# Binder mutations on the transcriptional regulator PhoB

The target is the phosphate regulon transcriptional regulatory protein PhoB from bacteria, and the binder is a nanobody. Residues are numbered sequentially along each chain shown.

Target, PhoB: MIVWGDLMINLGNYEVSIRGESIDLTLKEYELLKYLAMHRSRVFTRDDLLTAVWGYNYFGGPRTVDVHVRRLRMKIERHGVKIITTVRGVGYKFGE

Binder, starting design: QVKLEESGGGSVQAGGSLRLSCAASGHIGSLYNMGWFRQVPGKEREGVARISSIDGGTWYADSVRDRFTISQDNAKNTVYLQMNSLKLEDTAIYYCTLEDLDRGPHESDEPVWGQGTQVTVSS

Structures and binding changes alike come from a structure prediction model's view of the interface; nothing here was measured in a laboratory.

## 1. p.Arg50Ser and p.Asp109Ile

The template is the starting design. Its Arg50, in CDR2, packs against Phe59 of the target, while Asp109, in CDR3, has no lasting target contact. Let's talk about p.Arg50Ser with p.Asp109Ile: the pair is predicted to hurt binding to the target, and the template stays. The model gives no dependable placement for either new side chain, so the contacts do not explain the loss.

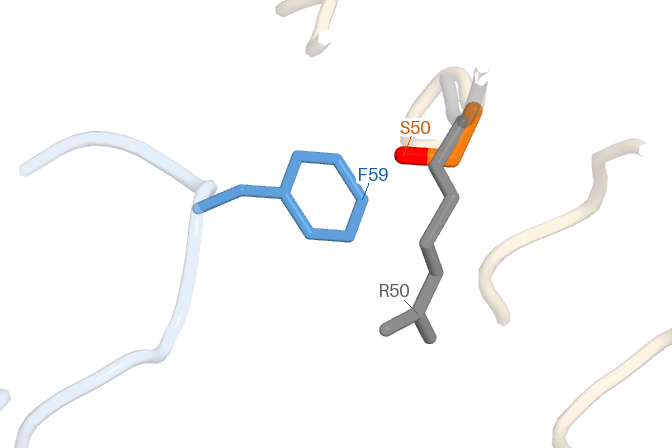
Close-up of p.Arg50Ser near target Phe59, with the variant laid onto the earlier design's pose; the old side chain is gray, the new one orange and the target blue. Here and below, any dashes link polar atoms that lie close in one sampled model; the description keeps to bonds found in a majority of the models.

## 2. p.Arg50Ser and p.Trp59Ala

Arg50 and Trp59, both in CDR2, pack on the target's Phe59. Scoring p.Arg50Ser with p.Trp59Ala suggests poorer binding to the target, and the template is kept. The new contacts cannot be read with confidence. Replacing two large side chains with small ones probably thins the cover over Phe59 in this template, though the pair does not show which change matters.

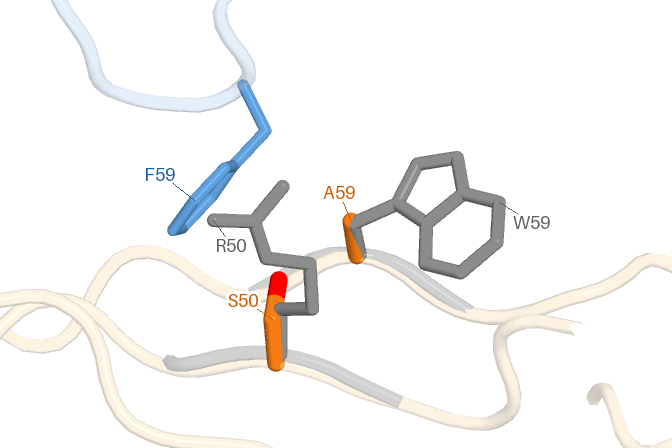
Close-up of p.Arg50Ser and p.Trp59Ala near target Phe59, with the variant laid onto the earlier design's pose.

## 3. p.Ile54Lys

Ile54, in CDR2, packs against Arg63 and Thr64 on the target. With p.Ile54Lys, the predicted association of this binder with the target seems to deteriorate, and the template is unchanged. No trustworthy pose emerges for Lys54. A likely reason is charge: lysine would bring a second positive group close to the target's Arg63, where isoleucine offers a neutral, nonpolar surface.

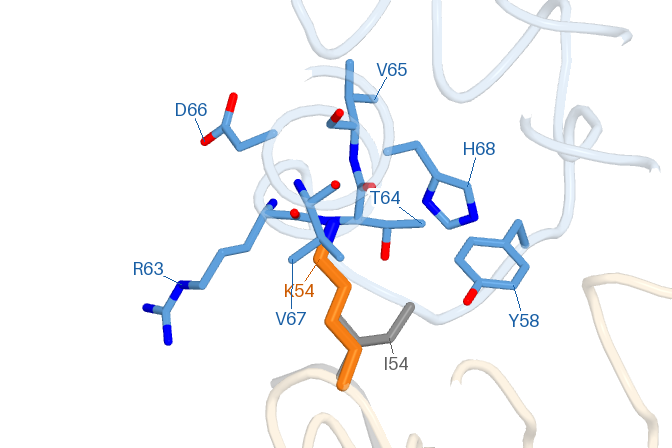
Close-up of p.Ile54Lys among target residues Tyr58, Arg63, Thr64 and Val67, with the variant laid onto the earlier design's pose.

## 4. p.Asn33Arg, p.Arg50Thr, p.Asp102Thr and p.Pro105Leu

Asn33, in CDR1, and Arg50 pack on target Phe59. In CDR3, Asp102 packs on Thr26 and forms a salt bridge with Arg71, and Pro105 packs on Tyr14, Thr26 and Leu27. Let's talk about the four mutations together: they are predicted to hurt binding, and the template remains. Their new contacts are unresolved. Uncharged threonine cannot keep the salt bridge to Arg71, which may contribute, but the shares cannot be separated.

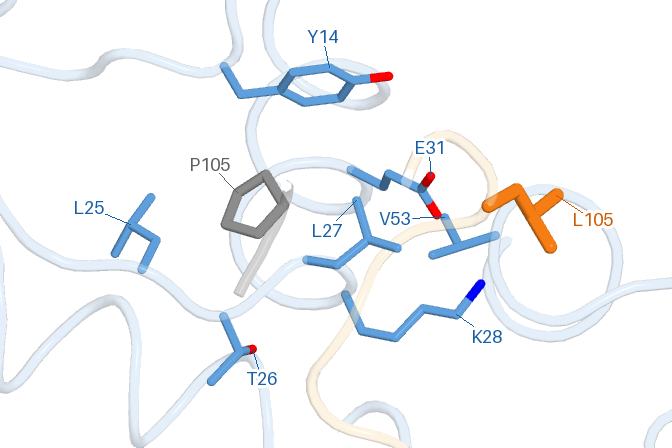
Close-up of p.Pro105Leu near target Tyr14, Thr26 and Leu27, with the variant laid onto the earlier design's pose.

## 5. p.Asn33Thr, p.Trp59Ala, p.Glu99Tyr and p.Arg103Lys

Asn33 and Trp59 pack on target Phe59. In CDR3, Glu99 has no steady contact, and Arg103 shares a backbone-to-backbone hydrogen bond with Leu27. Scoring the four mutations suggests better binding to the target, and this design becomes the template.

The predicted pose shifts. Thr33 hydrogen-bonds to Tyr58, Tyr99 packs on Tyr58, and Lys103 keeps the backbone bond while also packing on Leu27. Ala59 only grazes Phe59. Elsewhere, Asp55 gains a salt bridge with Arg63 but loses its hydrogen bond to the backbone of Gly61. The new aromatic contact between Tyr99 and Tyr58 probably helps, but the gain belongs to the group.

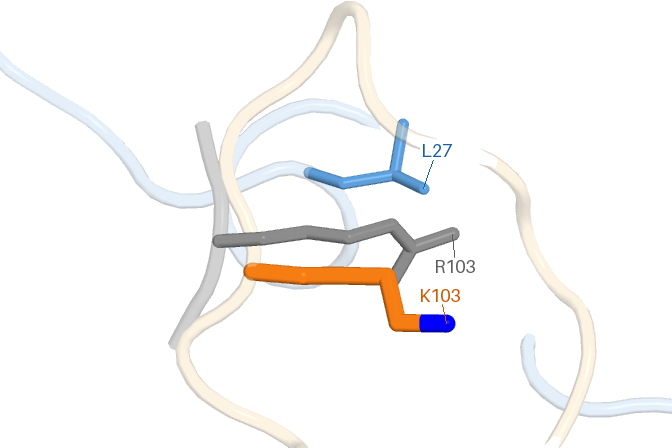
Close-up of p.Arg103Lys near target Leu27.

## 6. p.Asp109Ile

In the new template, Asp109 packs on Leu27 and forms a salt bridge with the target's Lys28, although it also sits near the like-charged Glu31. With p.Asp109Ile, the predicted association seems to deteriorate badly, and the template stays. Ile109 has no clear modelled position. The probable cost is electrostatic, since isoleucine has no charge to pair with Lys28.

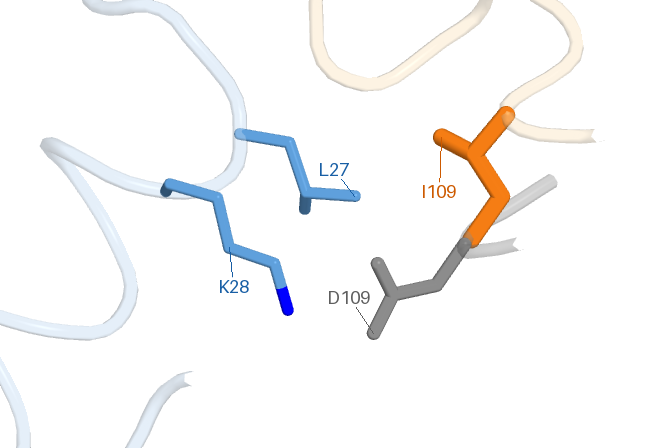
Close-up of p.Asp109Ile near target Leu27 and Lys28.

## 7. p.Ser30Tyr, p.Gly104Tyr, p.Pro105Gln and p.Asp109Trp

Ser30, in CDR1, lightly touches Arg71, and Gly104, in CDR3, lightly touches Leu27. Pro105 packs on Tyr14, Thr26 and Leu27, while Asp109 packs on Leu27 and pairs with Lys28. Let's talk about this set: it is predicted to hurt binding severely, and the template holds. The new side chains cannot be placed reliably. Loss of the negative charge facing Lys28 is one plausible contributor among four changes.

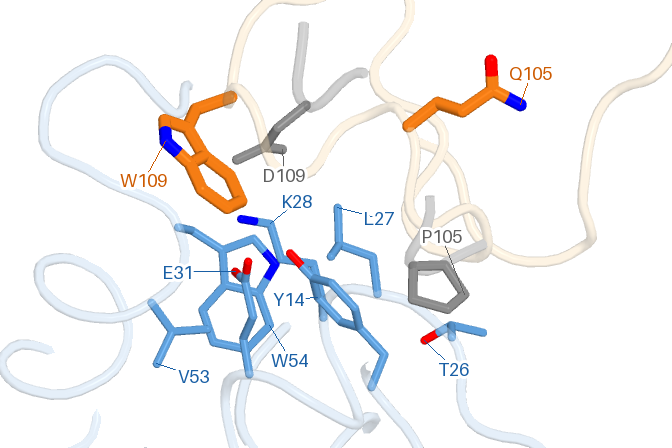
Close-up of p.Pro105Gln and p.Asp109Trp near target Tyr14, Leu27, Lys28 and Glu31, with the variant laid onto the earlier design's pose.

## 8. p.Ser30Gly, p.Leu31Arg, p.Ile54Leu and p.Pro105Leu

Ser30 lightly touches Arg71. Leu31, in CDR1, packs on Val67 and Arg71; Ile54 packs on Arg63 and Val67; and Pro105 packs on Tyr14, Thr26 and Leu27. Scoring these mutations suggests far poorer binding to the target, so the template is retained. The variant's contacts are too uncertain to describe. Arg31 would place positive charge near Arg71, a possible penalty, but no single mutation can be blamed.

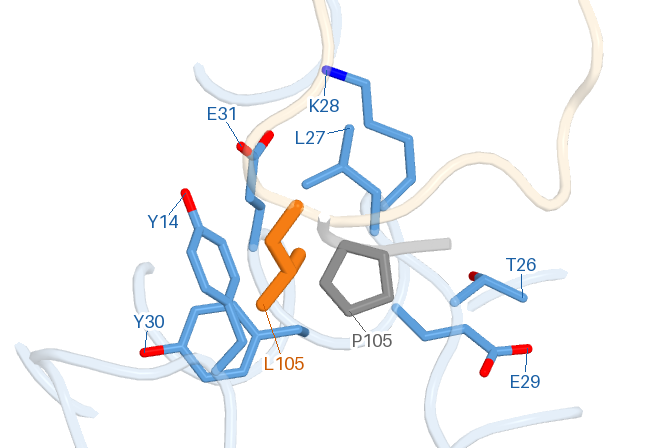
Close-up of p.Pro105Leu near target Tyr14, Thr26 and Leu27, with the variant laid onto the earlier design's pose.

## 9. p.Tyr99Glu

Tyr99 packs on the target's Tyr58. This single mutation restores the glutamate of the starting design. With p.Tyr99Glu, the predicted association seems to deteriorate sharply, and the template keeps Tyr99. No firm contacts can be assigned to Glu99. The inferred reason is that a charged, non-aromatic side chain is a poor substitute for a ring against Tyr58.

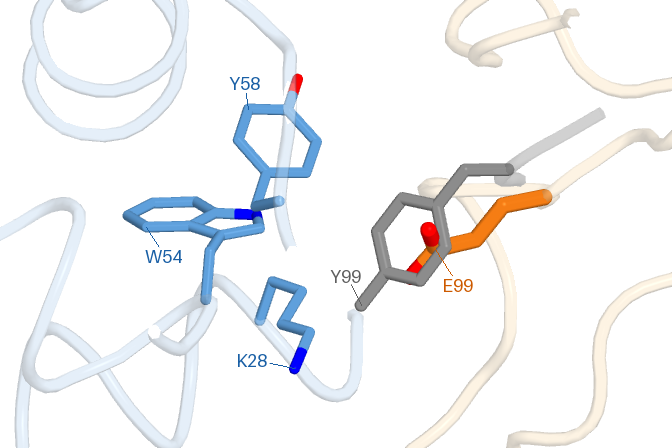
Close-up of p.Tyr99Glu near target Lys28, Trp54 and Tyr58.

## 10. p.Leu31Phe, p.Thr33Asn, p.Tyr99Glu and p.Lys103Val

Leu31 packs on Val67 and Arg71, Thr33 hydrogen-bonds to Tyr58, and Tyr99 packs on Tyr58. Lys103 packs on Leu27 and shares a backbone hydrogen bond with it. Let's talk about the combination: it is predicted to hurt binding greatly, leaving the template in place. The interface is again unresolved. Losing the aromatic ring at position 99 likely accounts for part of this, as that change alone is costly; the other three remain untested individually.

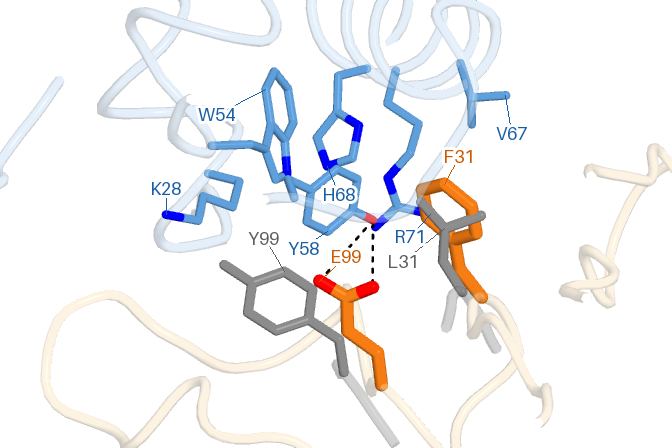
Close-up of p.Leu31Phe and p.Tyr99Glu near target Tyr58, Val67 and Arg71.

## 11. p.Asp55Glu and p.Tyr99Phe

Asp55, in CDR2, packs on Arg63 and forms a salt bridge with it; Tyr99 packs on Tyr58. Scoring p.Asp55Glu with p.Tyr99Phe suggests better binding to the target, and both mutations enter the template.

The side chain of Glu55 now hydrogen-bonds to the backbone of Arg63 and Thr64 and packs on Gly61 and Arg63. Phe99 packs on Asn57 and Tyr58. Some contacts from Arg50, Leu101 and Lys103 disappear. Glutamate's extra length may help it reach these backbone partners, but the two mutations share the credit.

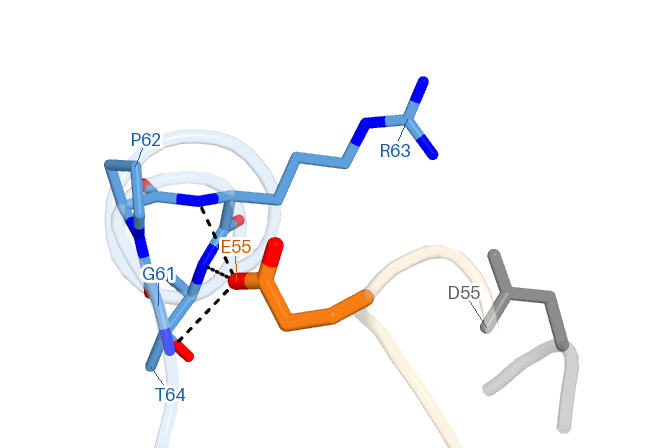
Close-up of p.Asp55Glu near target Gly61, Arg63 and Thr64, with the old binder laid onto the new pose.

## 12. p.Arg50Ser

Arg50 now packs on Phe59, and its side chain hydrogen-bonds to that residue's backbone. With p.Arg50Ser, tested alone this time, the predicted association seems to improve, and Ser50 joins the template.

Ser50 preserves both contacts. Thr33 also packs on Tyr58, Phe37 of the framework on Asn57, and Ala59 on Gly60, while Glu55 loses its packing on Arg63. The smaller side chain perhaps leaves room for its neighbours to settle closer. The earlier losses with Ser50 involved a partner mutation and an older template.

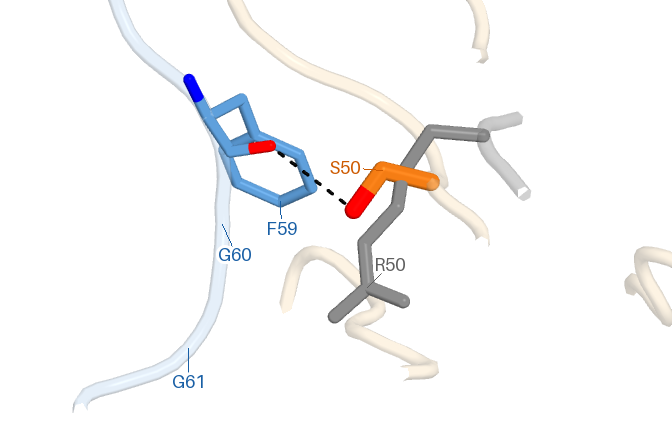
Close-up of p.Arg50Ser near target Phe59, Gly60 and Gly61.

## 13. p.Phe99Tyr

Phe99 packs on Asn57 and Tyr58 of the target. Let's talk about p.Phe99Tyr: it is predicted to help binding, and Tyr99 returns to the template.

Tyr99 packs on Lys28 and Tyr58. Phe37 gains packing on Tyr58, Lys103 on Leu27, and framework Trp113 on Asn57; Leu31 loses Arg71. Tyrosine keeps the aromatic ring and adds a polar group, which probably suits this mixed aromatic and charged surface.

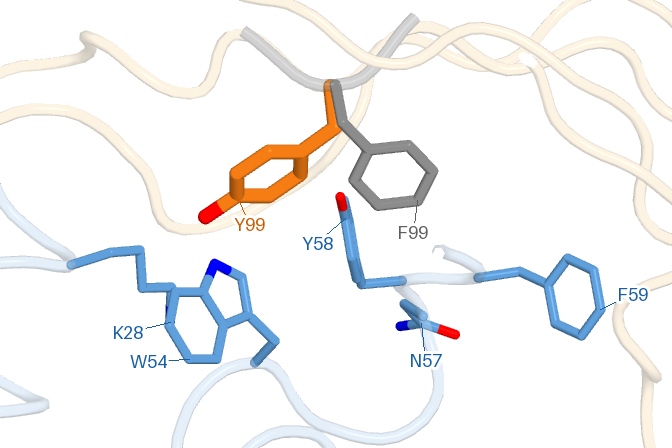
Close-up of p.Phe99Tyr near target Lys28, Asn57 and Tyr58.

## 14. p.Gly104Ser and p.Pro105Asp

Gly104 lightly touches Leu27, and Pro105 packs on Tyr14. Scoring p.Gly104Ser with p.Pro105Asp suggests far poorer binding to the target, and the template stands.

The modelled pose moves. Ser104 packs on Arg71, but Asp105 only brushes Thr26. Thr33 exchanges its contacts with Tyr58 for Gly60, and Phe37 also loses Tyr58. A charged aspartate probably replaces proline's nonpolar packing poorly, though the serine may share the cost.

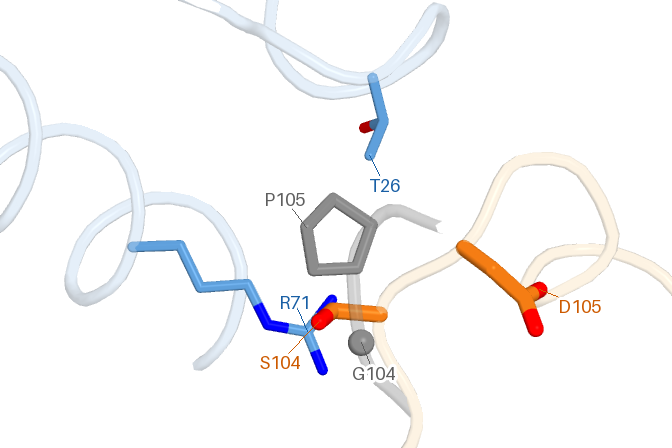
Close-up of p.Gly104Ser and p.Pro105Asp near target Thr26 and Arg71, with the old binder laid onto the new pose.

## 15. p.Asp109Ile

Asp109 packs on Leu27 and pairs with Lys28, still close to Glu31. With p.Asp109Ile in this later template, the predicted association seems to deteriorate, and Asp109 stays.

Ile109 keeps the packing on Leu27 but loses the salt bridge. Leu31 regains Arg71 and Pro105 gains Leu27, whereas Phe37 loses Asn57 and Tyr58. The missing charge pair with Lys28 is again the likeliest cause.

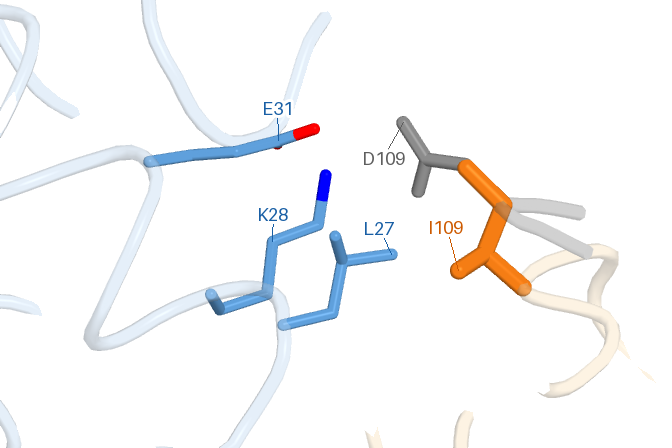
Close-up of p.Asp109Ile near target Leu27, Lys28 and Glu31.

## 16. p.Asp109Tyr

The same Asp109 contacts are at stake: packing on Leu27 and a salt bridge with Lys28. Let's talk about p.Asp109Tyr: it is predicted to hurt binding, so the template is unchanged.

Tyr109 packs on both Leu27 and Lys28, and Tyr99 gains contacts with Asn57. Phe37 loses Tyr58, and Ile54 loses Arg63. Packing on Lys28 apparently does not make up for the lost opposite charge.

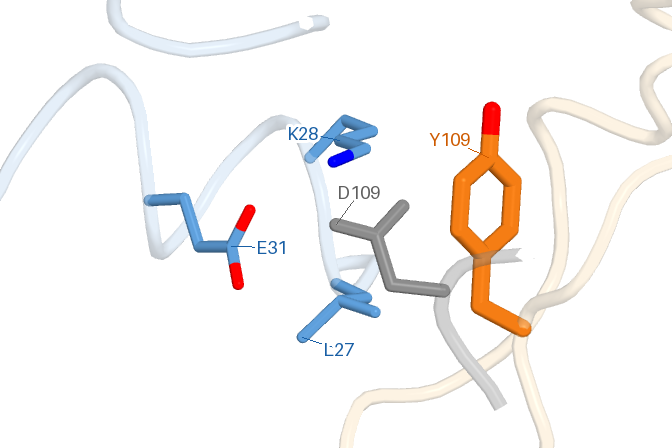
Close-up of p.Asp109Tyr near target Leu27, Lys28 and Glu31.

## 17. p.Thr33Ser and p.Asp109Glu

Thr33 packs on and hydrogen-bonds to Tyr58, while Asp109 packs on Leu27 and pairs with Lys28. Scoring p.Thr33Ser with p.Asp109Glu suggests poorer binding to the target, and the template is retained.

Glu109 keeps both the packing and the salt bridge. Ser33 still packs on Tyr58 but loses the hydrogen bond, a possible reason for the decline. Lys103 also loses Leu27, and the pair leaves the cause open.

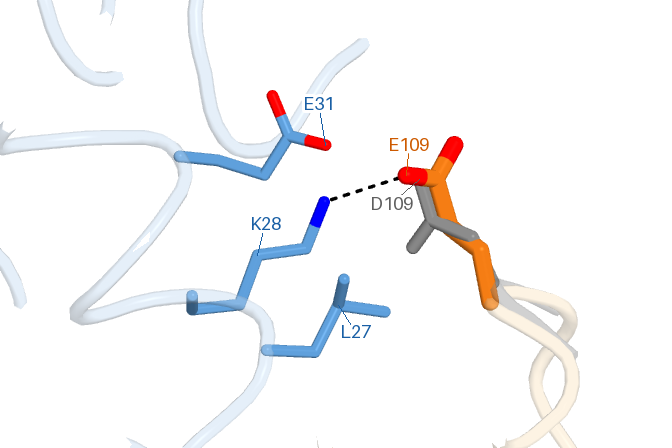
Close-up of p.Asp109Glu near target Leu27, Lys28 and Glu31.

## 18. p.Leu101Ser and p.Pro105Asn

Leu101, in CDR3, packs on Tyr58 and His68, and Pro105 packs on Tyr14. With p.Leu101Ser and p.Pro105Asn, the predicted association seems to deteriorate, and the template is kept.

Asn105 packs on Tyr14 and Leu27, and its side chain hydrogen-bonds to the backbone of Tyr14. Ser101 makes only slight contact with Thr26 and His68, and Ile54 loses Arg63 and Val67. The small, polar serine probably gives up useful nonpolar packing, but the effects are not isolated.

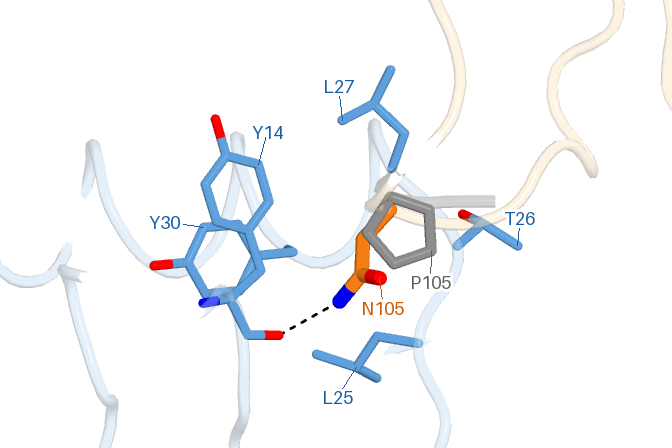
Close-up of p.Pro105Asn near target Tyr14, Thr26 and Leu27.

## The final design and what PhoB wants from a binder

The overall best is the template set by p.Phe99Tyr. It differs from the start by p.Asn33Thr, p.Arg50Ser, p.Asp55Glu, p.Trp59Ala, p.Glu99Tyr and p.Arg103Lys, and is predicted to bind far better.

Final design: QVKLEESGGGSVQAGGSLRLSCAASGHIGSLYTMGWFRQVPGKEREGVASISSIEGGTAYADSVRDRFTISQDNAKNTVYLQMNSLKLEDTAIYYCTLYDLDKGPHESDEPVWGQGTQVTVSS

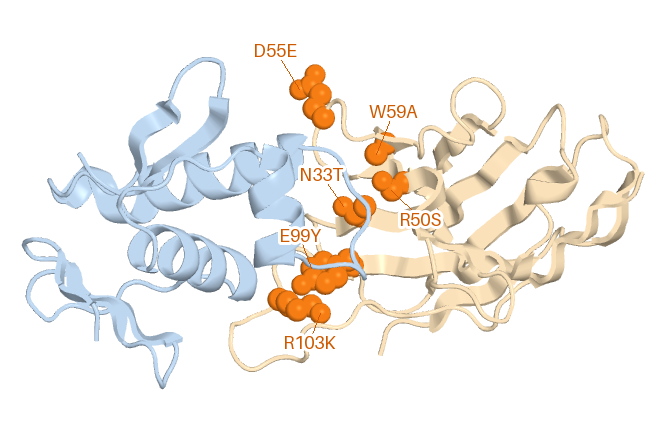
The whole final complex, with the target pale blue, the binder pale orange and the side chains that differ from the start shown as orange spheres.

The predictions favor an aromatic side chain at position 99, against the target's Tyr58. Tyrosine scores better than phenylalanine in a direct swap, and glutamate is strongly disfavored. Position 109 calls for a negative charge facing Lys28: isoleucine and tyrosine each lose when tested alone. Aspartate is the best choice seen, although glutamate was tried only alongside p.Thr33Ser.

In CDR2, a small serine at position 50 suits the later template, where it still holds Phe59. Position 54 favors nonpolar isoleucine over lysine near Arg63. Glu55 and Ala59 belong to improved designs, but their separate effects are unknown.

Thr33 beside Tyr58, Leu101 against Tyr58 and His68, Asp102 paired with Arg71, and Lys103 along Leu27 are all worth keeping, with less certainty because their changes came in groups. Pro105, against Tyr14, also merits caution: every design that replaces it is predicted to be worse, but always with other mutations present. What the predictions most clearly advise against is removing the ring at 99, removing the negative charge at 109, or adding positive charge at 54.